# Side-chain requirements of a minibinder against a DcrB-related protein

The surface covered by the binder lay across several β-strands of a DcrB-related protein from a Polyangiaceae bacterium and extended onto the neighboring loops and helices. It interspersed nonpolar side chains with charged and polar ones. All structures and binding effects described here were inferred by computation, and none was observed experimentally.

Target sequence: MSTYYLNEAVIDLPERPFVDKTIHGLESKLPGDKTLGVLVHRRPVEGERSLHALVAENVALNQKRLMAFKVLDEAEGSVGGVPGILLRTSWHNERATYYQLQAHVVFDGKVMIFAVSGPIEEQAACDETFQSILQTITWRTE

Starting minibinder sequence (77 residues): GRIKVEELKLNDLVEVRYFFQDKEVILIGRVVKEKKWGGKKYFLLDVSYFKYKGKEREVNSKYLLDEDDDVLVFKLN

This is the structural model for those sequences.
Amino acid sequence: MSTYYLNEAVIDLPERPFVDKTIHGLESKLPGDKTLGVLVHRRPVEGERSLHALVAENVALNQKRLMAFKVLDEAEGSVGGVPGILLRTSWHNERATYYQLQAHVVFDGKVMIFAVSGPIEEQAACDETFQSILQTITWRTE
Amino acid sequence: GRIKVEELKLNDLVEVRYFFQDKEVILIGRVVKEKKWGGKKYFLLDVSYFKYKGKEREVNSKYLLDEDDDVLVFKLN
């Protein structure tokens, strides 16, 4: 039996090789019926791959799939005391240009991605939210 | 007439053409803001017309134009 923790409950699972594929998604309303989104992704690190290589693969995939995808800025930065890569990105579809900030970090054998997104005209709200995440993030070790 | 992206000015009305997945994208927009990220200059356009894969539509959207983009820009006055 292995114990798995959710926000609302604790469950026990039989002995099987379960992979946690949880994605956290939060949305907040902005003026003008617009939406600010926060997404947190994770996946296991396979083999000995640098964070830069993993980020470059993600960028290449997005460049193929998203119209006018751009990396507006890239920087190294601290994510809860762990070295990470910070991206500022944009892309366009038929109806809007989207703006997204991303923090990529390897923690506890996983690539963690914290993303904040919204319409490009809401850049200030996205930036503020992203900085709040970076300034307050505290890793759990349990 | 055709212009280079670096010649754009606020309030210019332009037609922009480029390719995505080997199909032509055509948009018409007005330059509303200049921005700078990572040492590069960008122009934010208010877009009113969009055509891709043979479908035309009137839109009210934004487009971010990079000074280094491989696009054709035509000033429409």
């Amino acid at each position: 039996m292995s114990t798995y923790y959710l926000n609302e409950a604790v469950i026990d699972l039989p002995e099987r090789p379960f992979v946690d594929k949880t994605i956290h998604g939060l949305e907040s309303k902005l003026p003008g019926d617009k939406t600010l989104g926060v997404l947190v992704h994770r996946r296991p690190v396979e083999g000995e791959r640098s964070l830069h290589a993993l980020v470059a693969e993600n960028v290449a995939l997005n460049q193929k799939r998203l119209m006018a995808f751009k990396v507006l800025d890239e920087a190294e930065g601290s994510v809860g005391g762990v070295p990470g890569i910070l991206l500022r990105t944009s892309w366009h579809n038929e109806r809007a240009t989207y703006y997204q900030l991303q923090a990529h970090v390897v923690f506890d054998g996983k690539v963690m991605i914290f993303a904040v997104s919204g319409p490009i005209e809401e850049q200030a709200a996205c930036d503020e939210t992203f900085q709040s995440i970076l300034q307050t993030i505290t890793w759990r070790t349990e | 007439g055709r212009i280079k992206v670096e010649e754009l000015k606020l309030n210019d009305l332009v037609e922009v053409r480029y390719f995505f997945q080997d199909k032509e994208v055509i948009l018409i927009g007005r330059v509303v803001k200049e921005k700078k990220w990572g040492g590069k200059k960008y122009f934010l356009l208010d877009v009113s017309y969009f055509k891709y894969k043979g479908k035309e539509r009137e839109v009210n959207s934004k487009y971010l134009l990079d000074e280094d983009d491989d696009v054709l820009v035509f000033k429409l006055n």

Each mutant was built on the current lead, initially the starting design, and compared with it. Substitutions always refer to the binder.

## 1. F20G/F50M/L64N

Binder F20 rested against target R65, L66 and M67, binder F50 against target M67, H92 and E94, and binder L64 against target L72 and I120. Were the binder to take on these substitutions, the predicted result would be a large loss of binding. No reliable complex emerged. Stripping nonpolar surface from both sides of the site was a plausible cause, although the individual effects could not be separated.

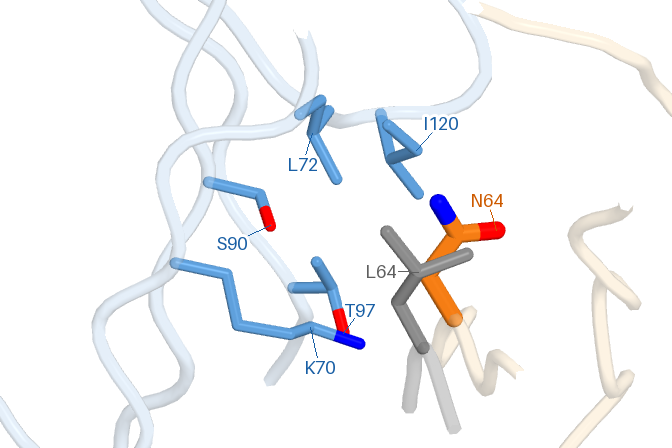
L64N near target L72 and I120, with the old side chain in gray, the new one in orange and target residues in blue. Only one of the repeated predictions is pictured each time, with dashes for its possible hydrogen bonds; the text goes by what most predictions agree on, which may be fewer bonds.

## 2. W37Y/G38A

Binder W37 lay against target L72, R88 and Q123, while loop residue G38 only grazed target L72 and D73. Predicted binding rose, and this mutant became the current lead. The tyrosine kept the tryptophan's partners, reached target Y99 and hydrogen-bonded to target Q123, and the alanine settled against target D73. A ring tipped with a hydroxyl seemed suited to this partly polar patch, though either substitution could have supplied the gain.

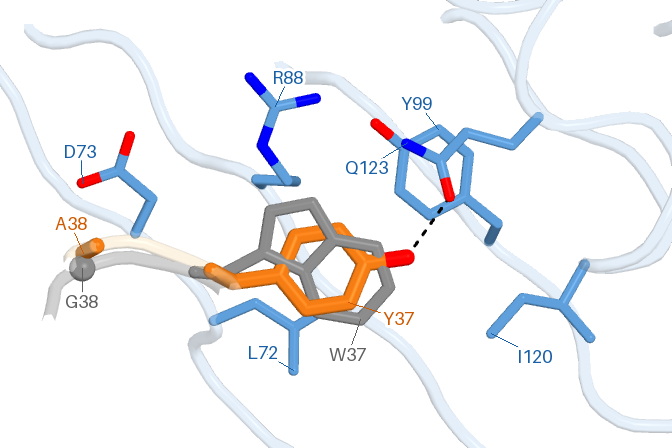
W37Y/G38A beside target L72, D73, R88, Y99 and Q123.

## 3. L27Y/L64K

Binder L27 scarcely reached target H92, whereas L64 contacted target L72 and I120 and made a backbone hydrogen bond to target K70. For this pair, modelled binding went down. The tyrosine met target H92, but the lysine left target L72 for T97, and binder Y18 and V25 lost target M67. A positive charge close to target K70 probably added repulsion to the loss of packing.

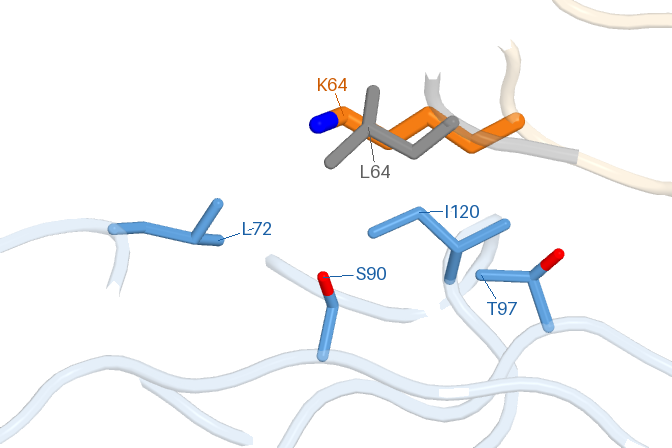
L64K with target L72, T97 and I120.

## 4. Y37M/D69Y

Binder Y37 touched target L72, R88, Y99 and Q123, hydrogen-bonding to the last, and loop residue D69 formed a salt bridge with target K70. The pair was notable for impairing predicted binding. Methionine retained only target L72, and the new tyrosine leaned on target K70 without balancing its charge. Both positions had surrendered a polar interaction, which probably contributed.

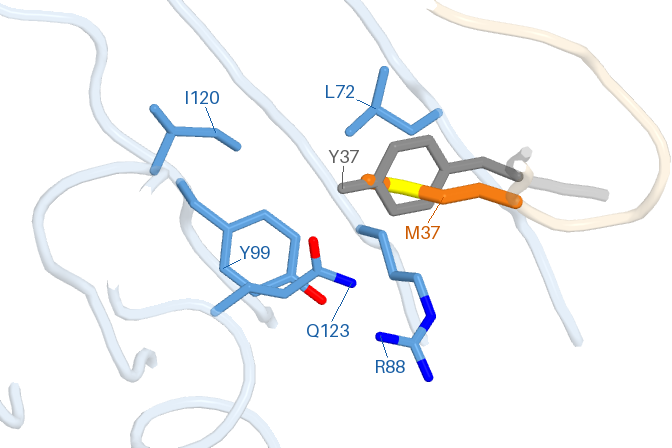
Y37M with target L72, R88, Y99 and Q123.

## 5. A38S/S61V

Binder A38 sat against target D73, and S61 brushed target H92, E94, R95 and A96. With both replaced, the expected result was weaker binding. Yet the serine added a hydrogen bond to target D73, and the valine packed against target R95 and A96. These contacts did not explain the decline.

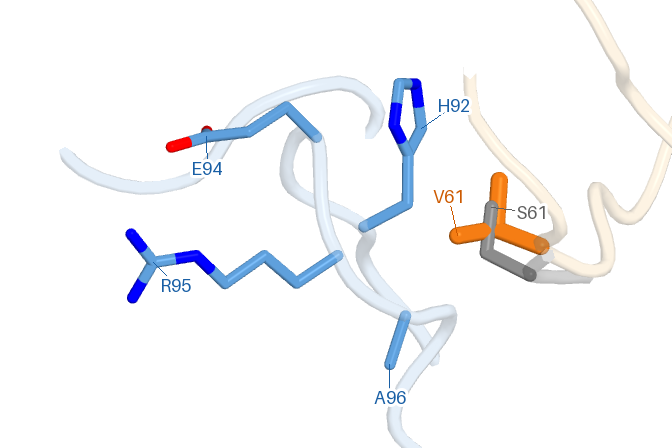
S61V beside target H92, E94, R95 and A96.

## 6. F20L/N60D

Binder F20 covered target R65, L66 and M67, while loop residue N60 was barely within reach of target R95. Predicted binding fell relative to the current lead, and the pose became uncertain. Leucine may have been a poor replacement for the broad, flat ring, but an effect of the aspartate could not be excluded.

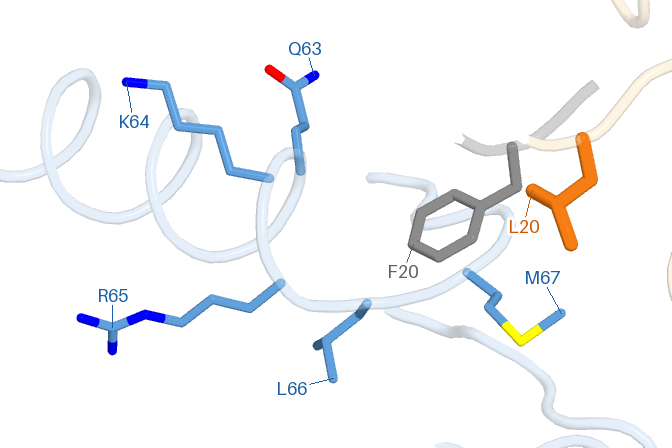
F20L beside target R65, L66 and M67.

## 7. Q21F/Y42R

Binder Q21, in a loop, hydrogen-bonded to the backbone of target K64, and strand residue Y42 lay on target L72. Here modelled binding dropped sharply, leaving no dependable pose. Phenylalanine could not make the glutamine's hydrogen bond, and arginine would bring charge to a nonpolar contact near target K70. Either might have been responsible.

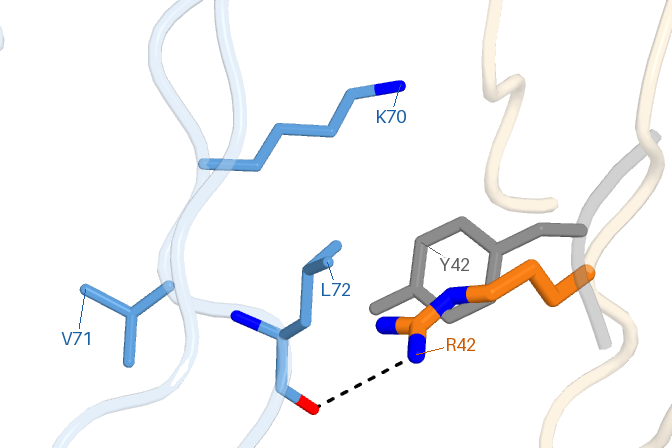
Y42R near target K70, V71 and L72.

## 8. A38L/Y42W

Binder A38 and Y42 contacted adjacent target residues, D73 and L72 respectively. This mutant was of interest for a severe predicted loss of binding. It could not be placed confidently on the target. Both side chains had grown, which suggested crowding along this target strand.

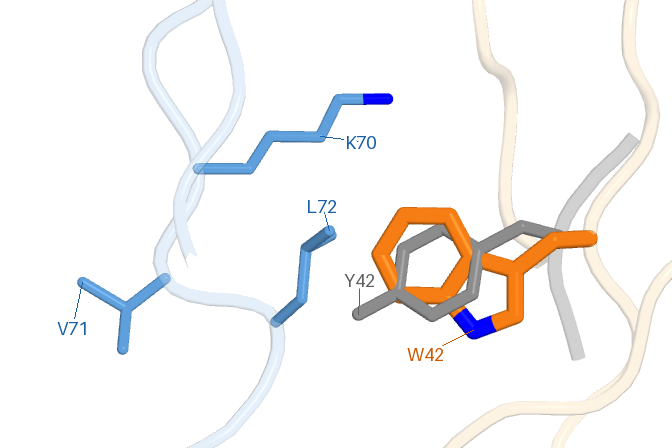
Y42W near target K70, V71 and L72.

## 9. R57S/L64Y

Binder R57 formed a salt bridge with target E94, though it also lay near the positive charge of target R95, and L64 contacted target L72 and I120. Adopting both substitutions was predicted to weaken binding. No trustworthy pose was found. Serine could not maintain the salt bridge, and tyrosine may have fitted the leucine's space poorly.

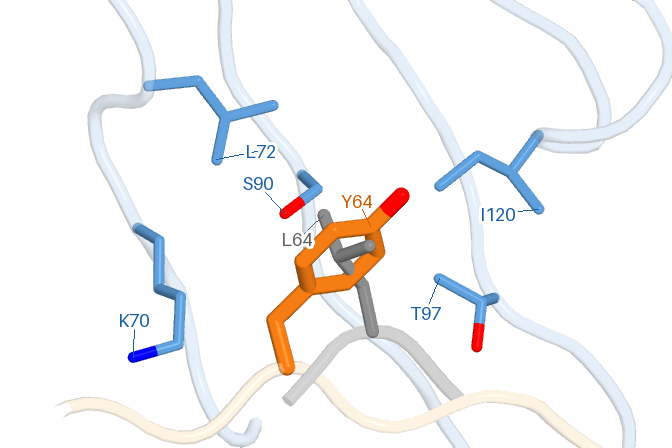
L64Y among target K70, L72, T97 and I120.

## 10. Y37E/L64T

Binder Y37 and L64 both pressed on target L72, with the tyrosine also bonded to target Q123. Computed binding was far below that of the current lead, and the complex was poorly defined. Two smaller, more polar residues presumably left target L72 inadequately covered, a loss that any attraction between the glutamate and target R88 did not offset.

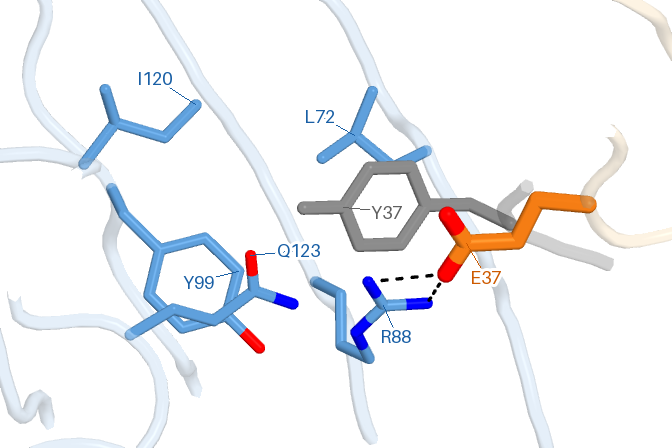
Y37E with target L72, R88, Y99 and Q123.

## 11. Y18A/L64Y

Binder Y18, on the first strand, contacted target M67, and L64 contacted target L72 and I120. Predicted binding went down steeply, again without a reliable pose. The decline exceeded that of mutant 9, which shared L64Y, hinting that losing the ring beside target M67 cost more than losing binder R57.

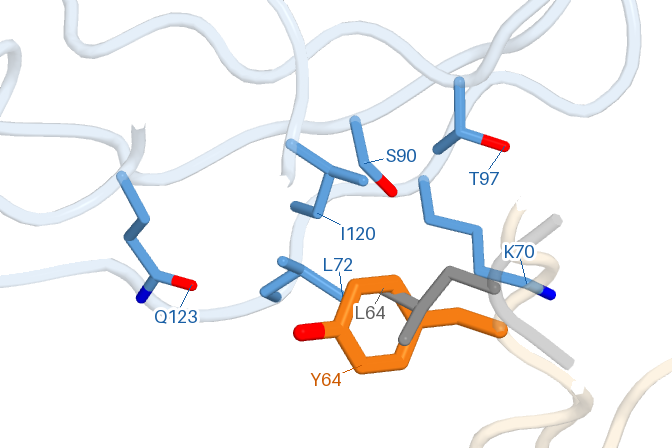
L64Y with target K70, L72, I120 and Q123.

## 12. F20L/Y52E

Binder F20 and Y52 both touched target M67, and F20 also reached target R65 and L66. The combination was notable for reducing modelled binding. Its placement was unresolved. Two rings had been withdrawn from the methionine's surroundings, and the second decline with F20L was consistent with a preference for phenylalanine there.

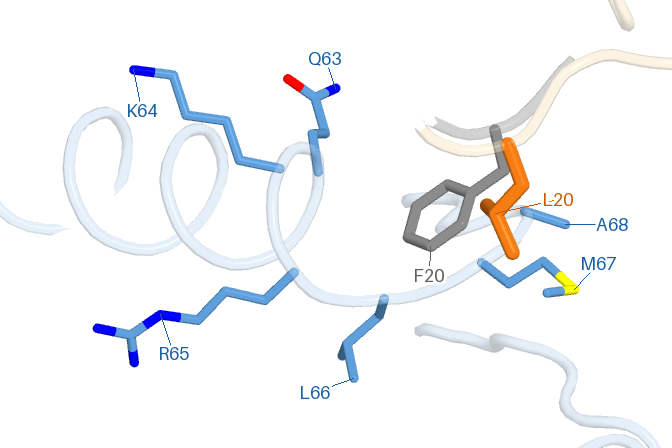
F20L, laid onto the earlier design's pose, beside target R65, L66 and M67.

## 13. L27F/Y63F

Binder L27 lay at the margin of target H92, and Y63 packed against it. With phenylalanine at both positions, the predicted result was improved binding, and this mutant became the current lead. F63 kept the histidine contact, so the hydroxyl appeared dispensable, while F27 had no persistent target partner. Elsewhere, binder D66 gained a salt bridge to target K70 and binder S61 bonded to the backbone of target R95, although binder K62 lost target I120 and binder L64 its backbone bond. The benefit may have come indirectly, through a small repositioning.

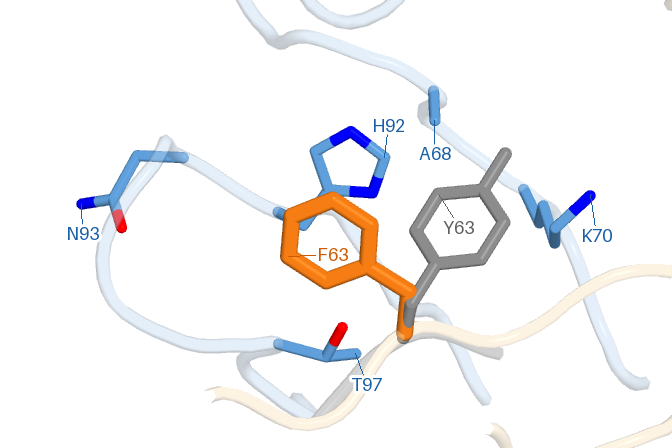
Y63F near target A68, H92 and T97.

## 14. F20V/D69E

Binder F20 spanned target R65, L66 and M67, and D69 paired with target K70. Predicted binding fell far below the current lead, and no credible pose remained. Because glutamate preserved the charge, suspicion fell mainly on the valine, which offered much less surface than the ring, though the longer acid might also have mattered.

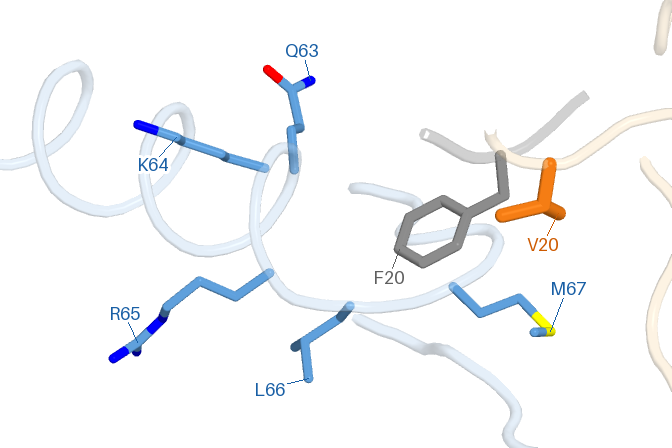
F20V beside target R65, L66 and M67.

## 15. Y18F/D66G

Binder Y18 now touched target M67 and hydrogen-bonded to target H92, while D66 formed a salt bridge with target K70. Modelled binding went up, and the mutant was carried forward as the current lead. F18 retained only target M67, and G66 hardly reached target K70. Binder R57 regained its salt bridge with target E94, and binder K62 and F63 picked up target I120 and A68 respectively, though binder L64 lost target I120. The removed polar contacts may have done little to repay the cost of shedding water.

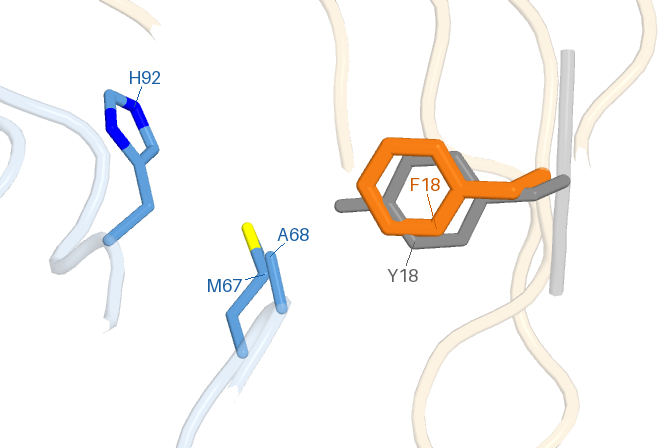
Y18F with target M67, A68 and H92.

## 16. L8A/F50M/K62L

Binder L8 had no lasting target contact, F50 lay against target M67, H92 and E94, and K62 touched target I120 while its backbone bonded to target T97. The trio was notable for improving predicted binding, and it became the current lead. A8 stayed off the interface, and M50 gave up target H92, which binder F27 and S61 now engaged. L62 kept the lysine's contacts and added target E121. Leucine plausibly suited target I120 better, but no substitution was tested alone. The tolerance of F50M here suggested that mutant 1 had suffered mainly from its other changes.

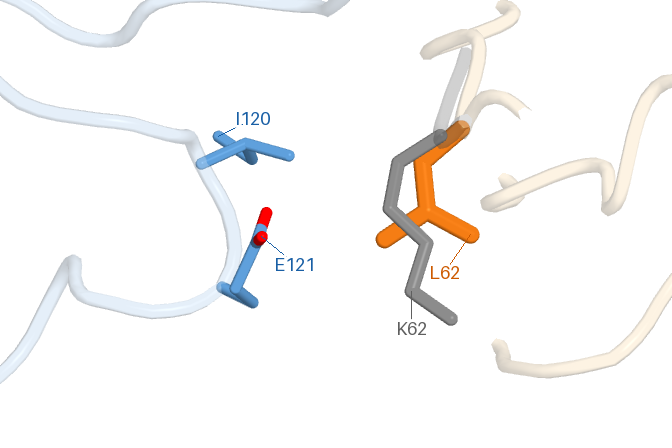
K62L beside target I120 and E121.

## 17. F27Y/Y37F/D69H

Binder F27 rested on target H92, Y37 hydrogen-bonded to target Q123, and D69 paired with target K70. Taking on all three substitutions was predicted to cause a large loss of binding. Y27 and H69 made new hydrogen bonds to target H92 and the target A68 backbone respectively, and F37 still packed in place. However, the bond from position 37 to target Q123 and the salt bridge disappeared, and binder L62 lost target T97 and I120. These losses apparently outweighed the gains.

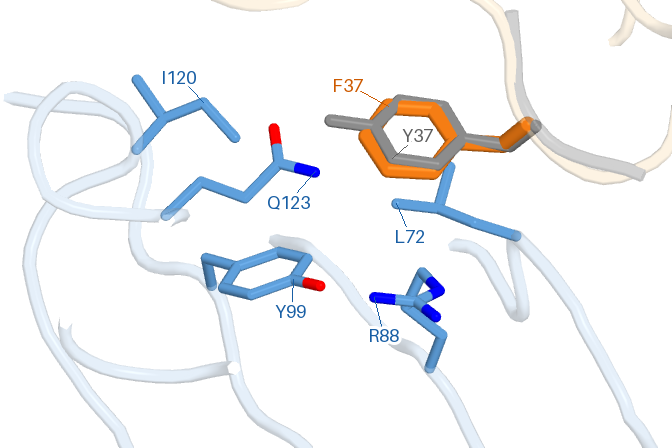
Y37F with target L72, R88, Y99 and Q123.

## 18. F27S/D69W

Binder F27 and D69 contacted target H92 and K70 respectively. Computed binding was far lower than for the current lead. The serine made no consistent target contact, the tryptophan lay against target K70 without a salt bridge, and binder L64 lost its backbone bond to that lysine. As in mutants 4 and 17, packing appeared unable to replace the charge at position 69.

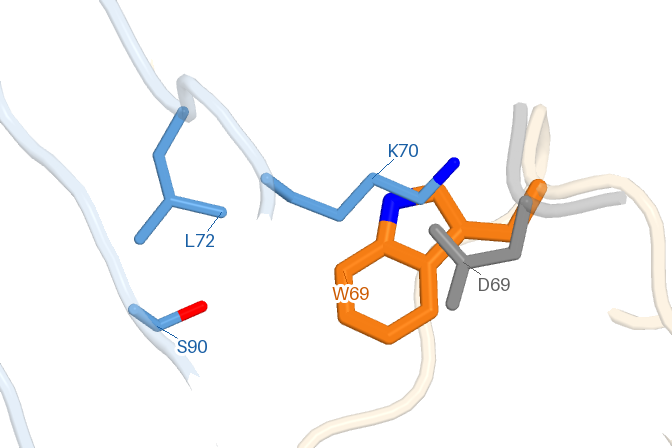
D69W near target K70, L72 and S90.

## 19. Q21A/G66H

Binder Q21 hydrogen-bonded to the backbone of target K64, and G66 only skirted target K70. Predicted binding went down markedly. The alanine lost steady contact with the target, while the histidine packed against target K70. Loss of the glutamine's anchoring bond was a likely contributor, in keeping with mutant 7, although the histidine may also have interfered.

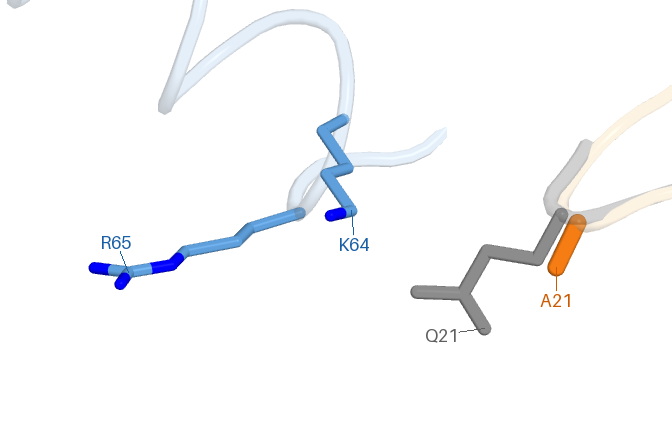
Q21A beside target K64 and R65.

## The final design and the preferences of the target

The best design was mutant 16, which carried L8A/Y18F/L27F/W37Y/G38A/F50M/K62L/Y63F/D66G. It had a confidently modelled interface and was predicted to bind far better than the starting design.

Final sequence: GRIKVEEAKLNDLVEVRFFFQDKEVIFIGRVVKEKKYAGKKYFLLDVSYMKYKGKEREVNSLFLLGEDDDVLVFKLN

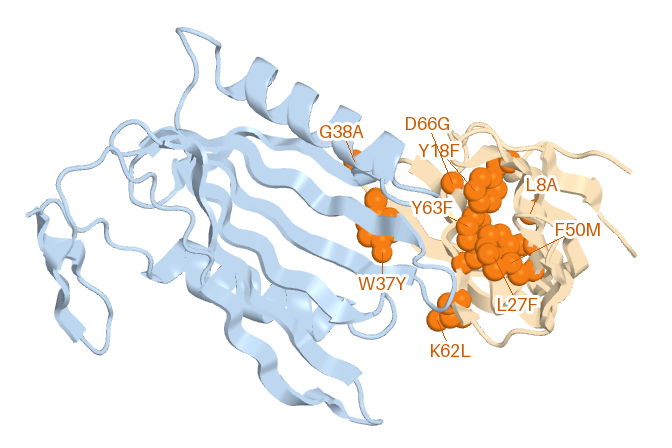
The final complex, with the target in pale blue, the binder in pale orange and side chains that differ from the start as orange spheres.

Because substitutions were always made together, preferences at single positions remained inferences. The predictions favored nonpolar cover over two target regions. Around target M67 and H92, this came from phenylalanines at binder positions 18, 20, 27 and 63, supported by V25, M50 and Y52. Around target L72 and I120, it came from binder Y37, Y42, L44, L62 and L64, with a small alanine at position 38.

Three polar anchors were also favored: binder Q21 to the target K64 backbone, binder Y37 to target Q123, and binder D69 to target K70. The backbones of binder L62 and L64 added hydrogen bonds to target T97 and K70.

The predictions argued against shrinking binder F20, removing the ring at position 18, enlarging A38 and Y42 together, placing polar, charged or bulkier residues at position 64, and replacing any of the three anchors. Extra hydrogen bonds did not by themselves improve predicted binding, and close nonpolar packing with a few well-placed polar groups fared best.